# Mutational analysis of a minibinder against a DUF1474 family protein

The target was a DUF1474 family protein from Macrococcus bohemicus, possibly a single domain of it. Its site was mostly helical, with a short stretch of loop, and mixed hydrophobic side chains with polar and charged ones.

Target sequence: MNIKFEVDSIQAEFDFILGKLNRLKDGSKDFEDEYFSENYIPTSKDIEKFKYEYSHAKRMIESHNELLEKYLGEIKELNTKLSIINKTLWDKEKTDAPNSPKLTDASVQEE

Starting sequence of the 69-residue binder: DDDDEEDEEIIESARRAIDEANRLIEELRAFIKEAGPDLKEALRYNIRVLRAQIQWLREFIALLEEEQQ

Predicted complex (target, then binder):
């Protein structure tokens, strides 16, 4: 197993997903600016407008959140892969570092 | 009558959207603790979007419920 290649691949996938999250931000901007600006306060007139167009607003919310959940799941998978690799490396280091009696007694003397 | 039934469906739909947004916020918060700077920034932005969704939907529900009275 080429650990360096695996880590490089995971880093590339991570960067790709980060790009998707940033594009999700761009796609949300028009919706946020129109309906959720910091100084916007709904009134009965605004509620009638939103009520009339609610199915569209709902689809926008659901699409954003569905993609967000998908990308988060992909990042969680990558973190799991990294955790497995790190554990493998730490277990390998413990085995080599404590040195078997064979390694301590024989290899040091011959080398 | 028909208006009340339609408003109830909208309110129920909006409440489900709030529940989903809250669930996502909790997932993002847990993940942010271990995220690097660039990912952390992207996740924080999405938490802000989710909070805006919740605030708007709560105010919308409150106005619809007030009209039903």
């Amino acid at each position: 197993m080429n650990i360096k290649f695996e880590v490089d691949s995971i880093q590339a996938e991570f960067d790709f997903i980060l790009g998707k999250l940033n594009r999700l931000k761009d796609g949300s901007k028009d919706f946020e600016d129109e309906y959720f600006s910091e100084n916007y306060i709904p009134t009965s007139k605004d509620i009638e407008k939103f009520k009339y167009e609610y199915s569209h607003a709902k689809r926008m919310i659901e699409s954003h959140n569905e993609l967000l959940e998908k990308y988060l799941g992909e990042i969680k998978e990558l973190n799991t892969k990294l955790s497995i690799i790190n554990k493998t490396l730490w277990d390998k280091e413990k085995t080599d570092a404590p040195n078997s009696p064979k390694l301590t007694d024989a290899s040091v003397q011959e080398e | 009558d028909d208006d009340d039934e339609e408003d109830e469906e909208i309110i129920e739909s909006a409440r489900r959207a709030i529940d989903e947004a809250n669930r996502l916020i909790e997932e993002l918060r847990a993940f942010i603790k271990e995220a690097g700077p660039d990912l952390k920034e992207a996740l924080r932005y999405n938490i802000r979007v989710l909070r805006a969704q919740i605030q708007w939907l709560r105010e919308f529900i409150a106005l619809l419920e007030e009209e039903q009275q």

All structures and binding effects described here were computed, not measured. Each trial mutated the parent, meaning the best binder up to that point, and was compared with it.

1. Mutating alanine 14 to lysine was predicted to diminish binding sharply. In the binder's first helix, Ala14 had rested against target Tyr54 and made a backbone hydrogen bond to it. The mutant could not be placed reliably, suggesting too little room for a long, charged side chain.

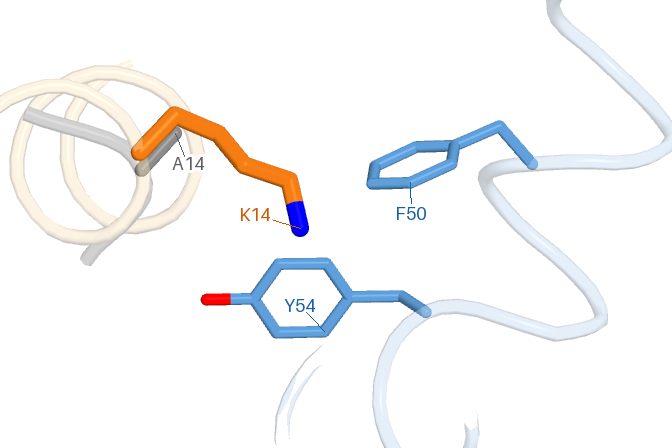
Alanine 14 to lysine, with the old side chain gray, the new one orange, and target Phe50 and Tyr54 blue. The close-ups each come from a single predicted structure, whose polar contacts are dashed; the text follows the consensus of the predictions, so the two can differ.

2. Glutamine 53 to valine, in the second helix, was strongly disfavored by the calculation. Gln53 had touched target Ile61 and hydrogen-bonded to target Asn65. Valine kept the former contact and reached target Phe31, but this nonpolar packing apparently could not replace the hydrogen bond.

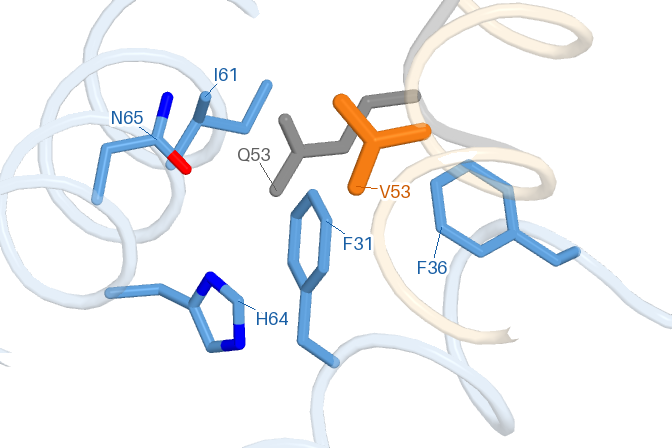
Glutamine 53 to valine, with target Phe31, Ile61 and Asn65.

3. Leucine 24 to glutamine was expected to hurt binding badly. Leu24, in the first helix, had lain against target Asn65 and Glu69, and no dependable binding arrangement emerged without it. Despite those polar neighbors, the position seemed to need a hydrophobic side chain.

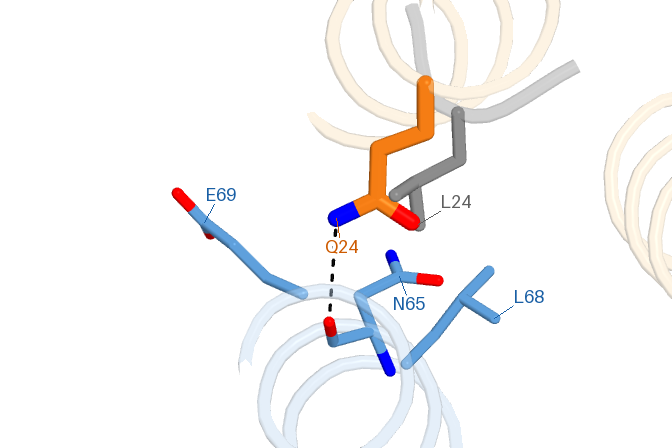
Leucine 24 to glutamine, with target Asn65, Leu68 and Glu69.

4. Isoleucine 10 to valine and leucine 28 to phenylalanine, both in the first helix, were together strongly disfavored by the calculation. The shorter Val10 retained target Tyr54 but lost Lys51, while Phe28 met target Leu68 and Leu72 as leucine had. Either lost packing or added bulk could have been responsible.

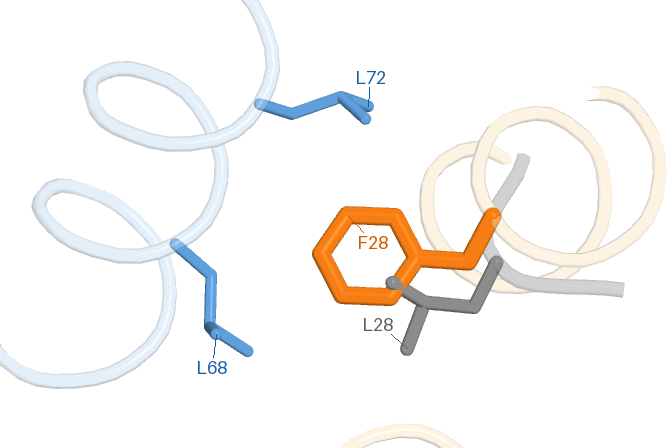
Leucine 28 to phenylalanine, with target Leu68 and Leu72.

5. Leucine 24 to methionine was predicted to diminish binding. The side chain stayed on target Glu69 but shifted from Asn65 to Leu68. The penalty was smaller than with glutamine, perhaps because methionine preserved leucine's hydrophobic character, though not its shape.

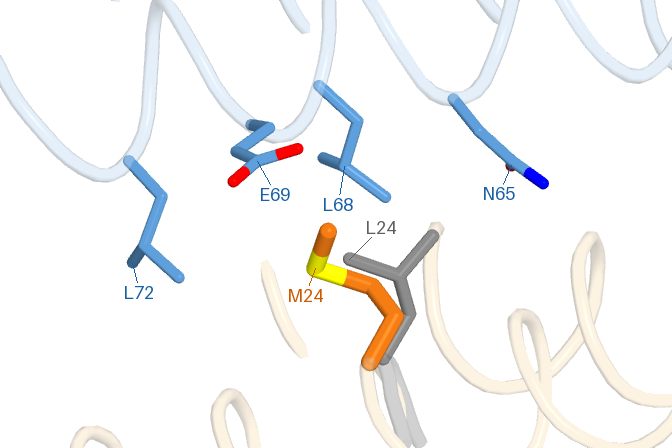
Leucine 24 to methionine, with target Asn65, Leu68 and Glu69.

6. Serine 13 to glutamate left predicted binding about the same. This first-helix position kept its hydrogen bond to target Tyr54 and traded packing against that residue for a salt bridge to target Lys58. The changes may have offset each other, and serine was retained.

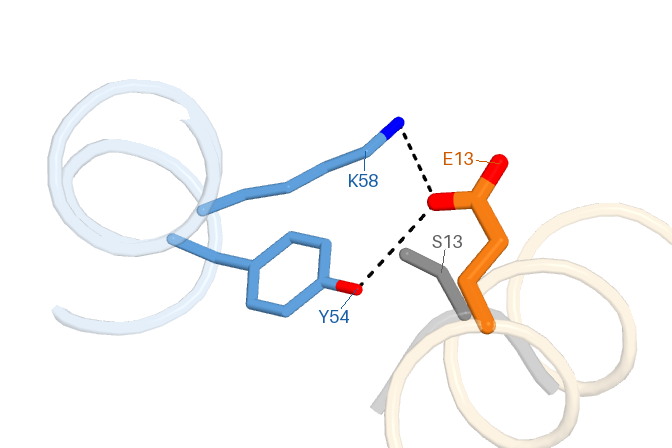
Serine 13 to glutamate, with target Tyr54 and Lys58.

7. The calculation strongly disfavored leucine 24 to valine. No reliable complex was obtained. Valine is hydrophobic but shorter and less suited to helices, so it may have failed to reproduce leucine's fit against target Asn65 and Glu69.

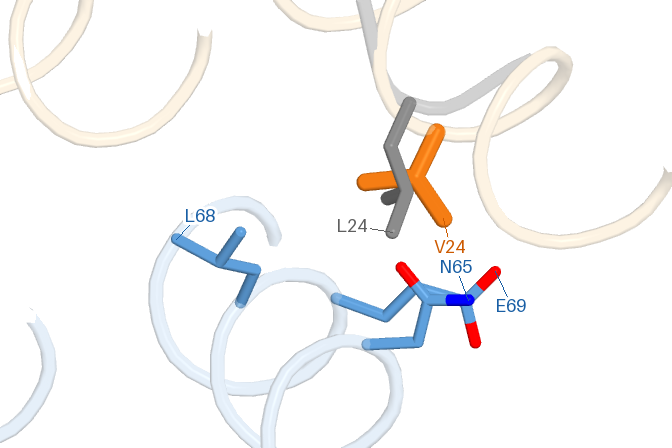
Leucine 24 to valine, with target Asn65, Leu68 and Glu69.

8. Serine 13 to alanine was expected to hurt binding greatly. Lacking the hydroxyl, Ala13 lost the hydrogen bond to target Tyr54 and only grazed that residue and target Lys58. Since the tolerated glutamate had kept this bond, its loss was the likely cause.

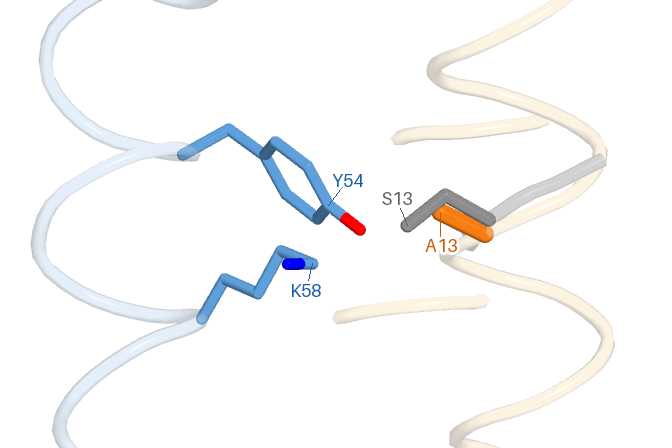
Serine 13 to alanine, with target Tyr54 and Lys58.

9. Leucine 43 to isoleucine made little predicted difference and was not kept. In the second helix, Leu43 had only brushed target Leu21, and isoleucine made no lasting contact, so little appeared to be at stake in this conservative exchange.

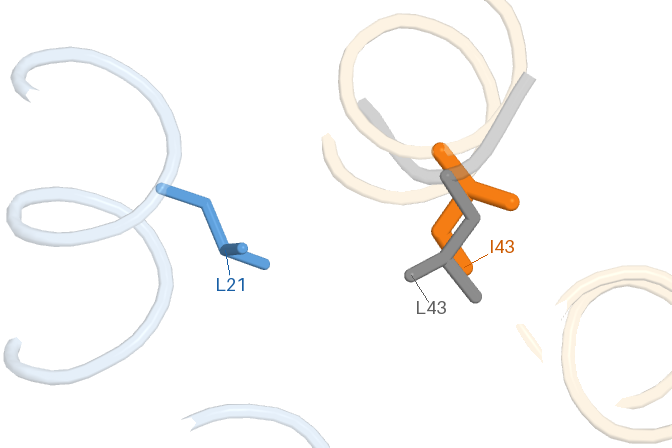
Leucine 43 to isoleucine, with target Leu21.

10. Serine 13 to leucine was predicted to diminish binding severely. The binder's position on the target became uncertain. Leucine's side chain, like alanine's, cannot hydrogen-bond to target Tyr54, which again pointed to a need for a polar group.

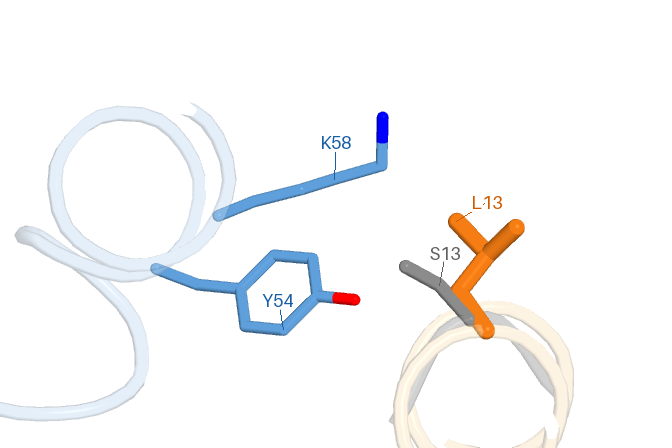
Serine 13 to leucine, with target Tyr54 and Lys58.

11. Tyrosine 45 to asparagine with leucine 57 to isoleucine was roughly neutral in the calculation and was not adopted. These second-helix positions kept their respective contacts with target Lys25 and Ile61. Hydrogen bonds from binder residue 45 to target Glu32 and from binder Asn46 to target His64 disappeared, suggesting that neither was essential.

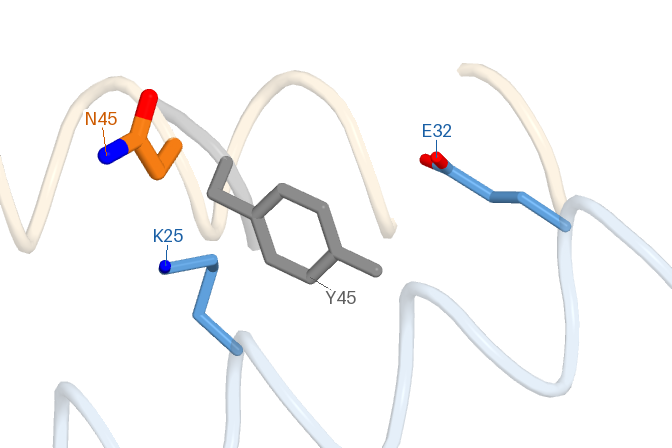
Tyrosine 45 to asparagine, with target Lys25 and Glu32.

12. Glutamate 34 to threonine with glutamine 55 to arginine was predicted to boost binding, and this design became the parent. Neither position, in the first and second helix respectively, contacted the target consistently before or after. Binder Glu27 lost both a potentially repulsive approach to target Glu69 and a salt bridge to target Lys76. The contacts did not explain the gain, and neither mutation was tested alone.

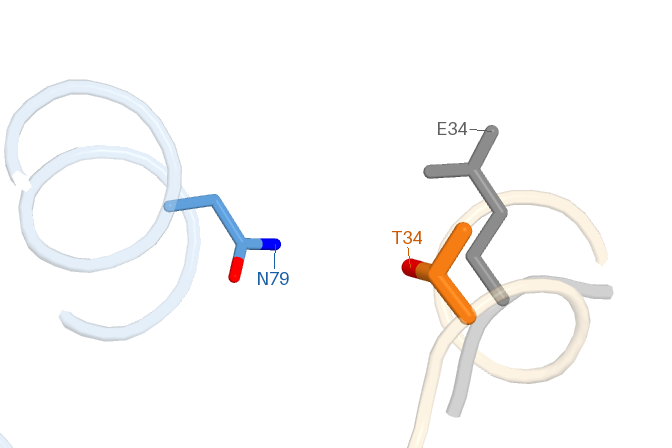
Glutamate 34 to threonine, with target Asn79.

13. Glutamine 53 to methionine with glutamate 59 to tyrosine was disfavored by the calculation. Met53 lay against target Phe31, Ile61 and His64 but lacked the hydrogen bond to Asn65. Binder residue 59, formerly just skimming target Ile41, now packed against Pro42 in the target loop and hydrogen-bonded to its backbone. As with valine at position 53, the missing polar contact may have outweighed new packing, although Tyr59 could also have contributed.

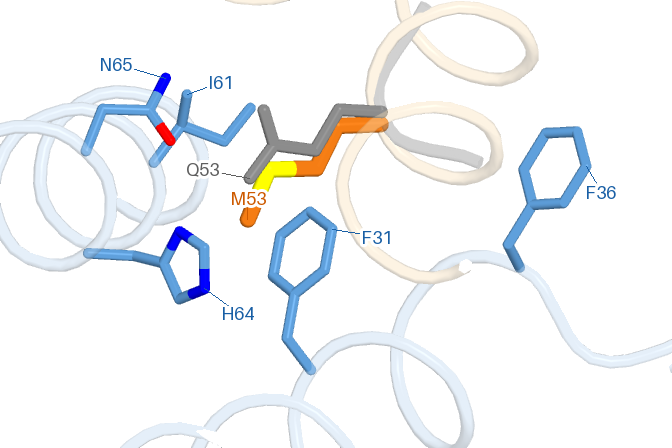
Glutamine 53 to methionine, with target Phe31, Ile61, His64 and Asn65.

14. Leucine 39 to alanine with alanine 42 to glycine was expected to hurt binding substantially. Binder residue 39 gave up target Phe14 and Ile75 for Leu18, and residue 42 lost its hold on target Leu21. Both mutations removed hydrophobic surface, and glycine may also have loosened the second helix, but their effects were not separated.

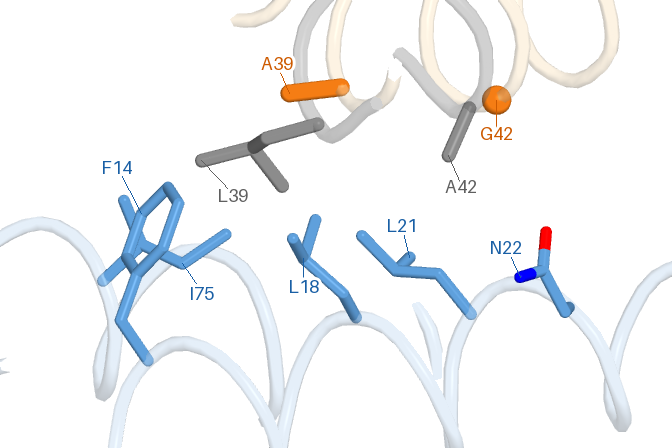
Leucine 39 to alanine and alanine 42 to glycine, with target Phe14, Leu18, Leu21 and Ile75.

15. The calculation disfavored leucine 43 to lysine combined with valine 49 to isoleucine. Lys43 lost leucine's faint contacts with target Leu21, Leu72 and Ile75. Further along the helix, Ile49 kept target Ser28 but exchanged His64 for Glu32. A charge near hydrophobic residues and the altered packing were both plausible causes.

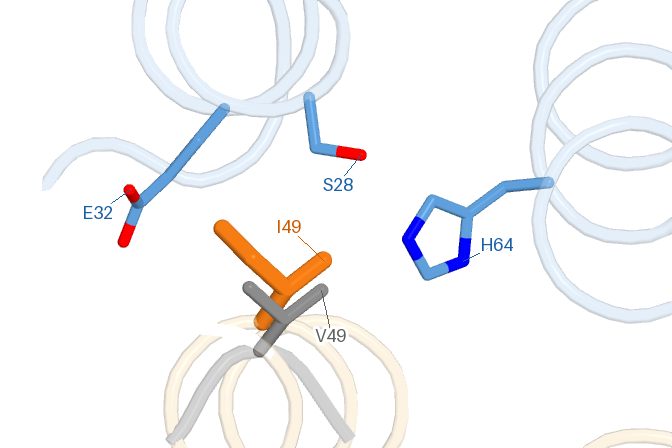
Valine 49 to isoleucine, with target Ser28, Glu32 and His64.

16. Tyrosine 45 to histidine was expected neither to help nor to hurt appreciably, and the parent stood. Both rings leaned on target Lys25, as asparagine had, suggesting that this contact accepted varied side chains.

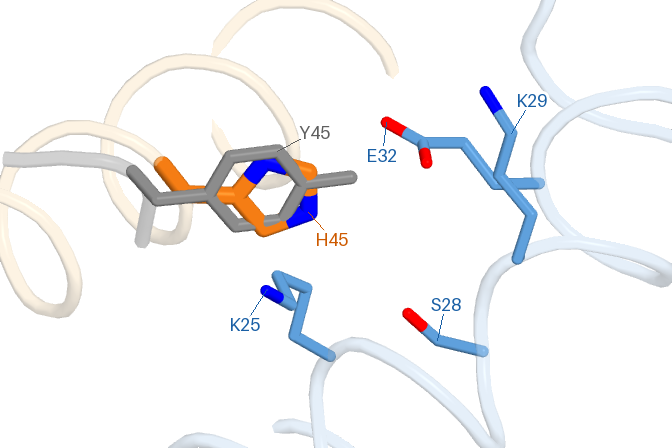
Tyrosine 45 to histidine, with target Lys25 and Glu32.

17. Aspartate 38 to isoleucine was predicted to diminish binding. In the second helix, isoleucine turned a marginal contact with target Leu18 into packing, but binder Glu27 again approached target Glu69, and binder Asn46 lost its hydrogen bond to target His64. That bond had seemed dispensable in trial 11, so the contacts gave no clear explanation.

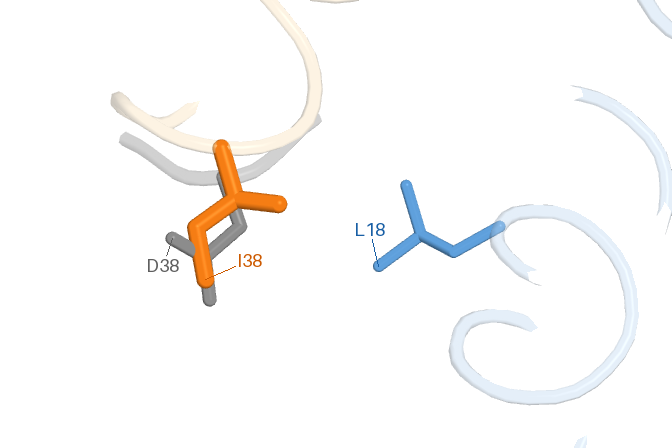
Aspartate 38 to isoleucine, with target Leu18.

18. Phenylalanine 60 to tryptophan was favored by the calculation and was carried forward. Late in the second helix, Phe60 had touched target Phe50, Lys51 and Tyr54. Trp60 kept only Phe50, while binder Ile10 picked up target Lys51, and binder Trp56 and Leu63 lost some packing. The larger ring may have fitted better against Phe50, but the contacts alone did not account for the gain.

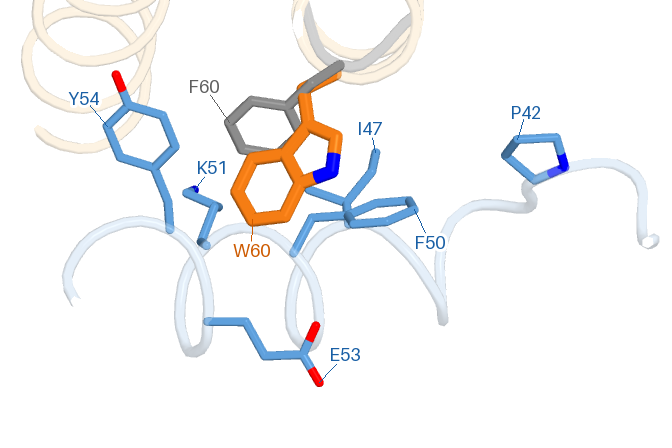
Phenylalanine 60 to tryptophan, with target Phe50, Lys51 and Tyr54.

19. Leucine 28 to glutamine with lysine 33 to glutamate left computed binding essentially unchanged and was not retained. Gln28 still lay against target Leu68 and Leu72, while binder residue 33, also in the first helix, had no stable target contact in either form. Position 28 thus appeared to accept a polar side chain of similar size, at least in this pairing.

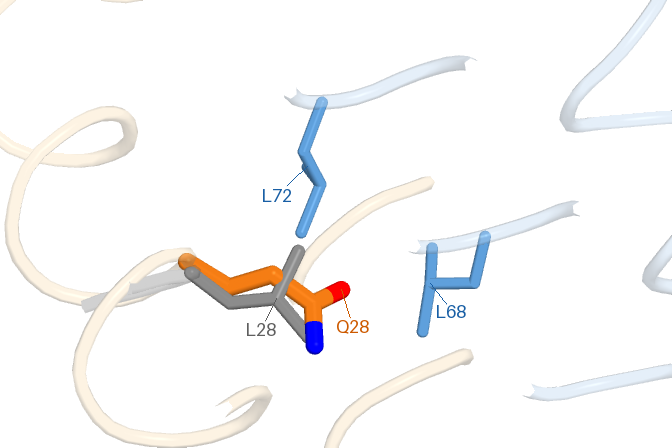
Leucine 28 to glutamine, with target Leu68 and Leu72.

The best design came from trial 18 and combined glutamate 34 to threonine, glutamine 55 to arginine and phenylalanine 60 to tryptophan. It was predicted to bind better than the starting design, and its interface was modelled with confidence.

Final sequence: DDDDEEDEEIIESARRAIDEANRLIEELRAFIKTAGPDLKEALRYNIRVLRAQIRWLREWIALLEEEQQ

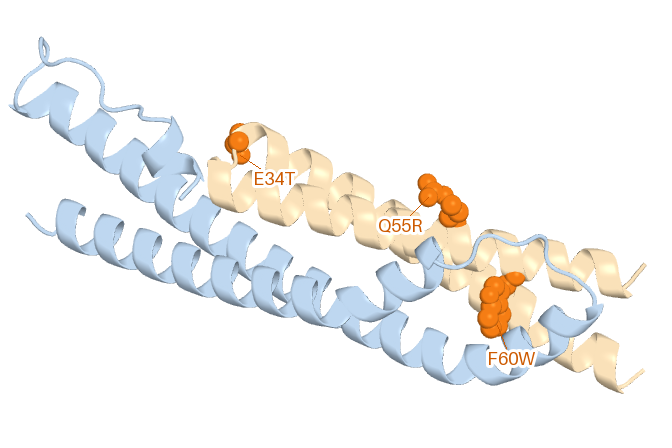
The final complex, with the target pale blue, the binder pale orange, and side chains that differ from the start as orange spheres.

On the binder's first helix, the predictions favored a hydrogen-bonding side chain at position 13 and a small alanine at 14, both facing target Tyr54, and leucine at 24 against target Asn65 and Glu69. On the second, they favored glutamine at 53 to bond with target Asn65, and tryptophan at 60 against target Phe50. Evidence from paired mutations also supported keeping binder Ile10, Leu39 and Ala42 for packing, and Thr34 with Arg55, whereas position 45 was permissive. The calculations argued against nonpolar replacements at 13 or 53, lysine at 14, even similar substitutes for Leu24, and trimming 39 and 42 together. Extra hydrophobic contact was not by itself enough to improve predicted binding.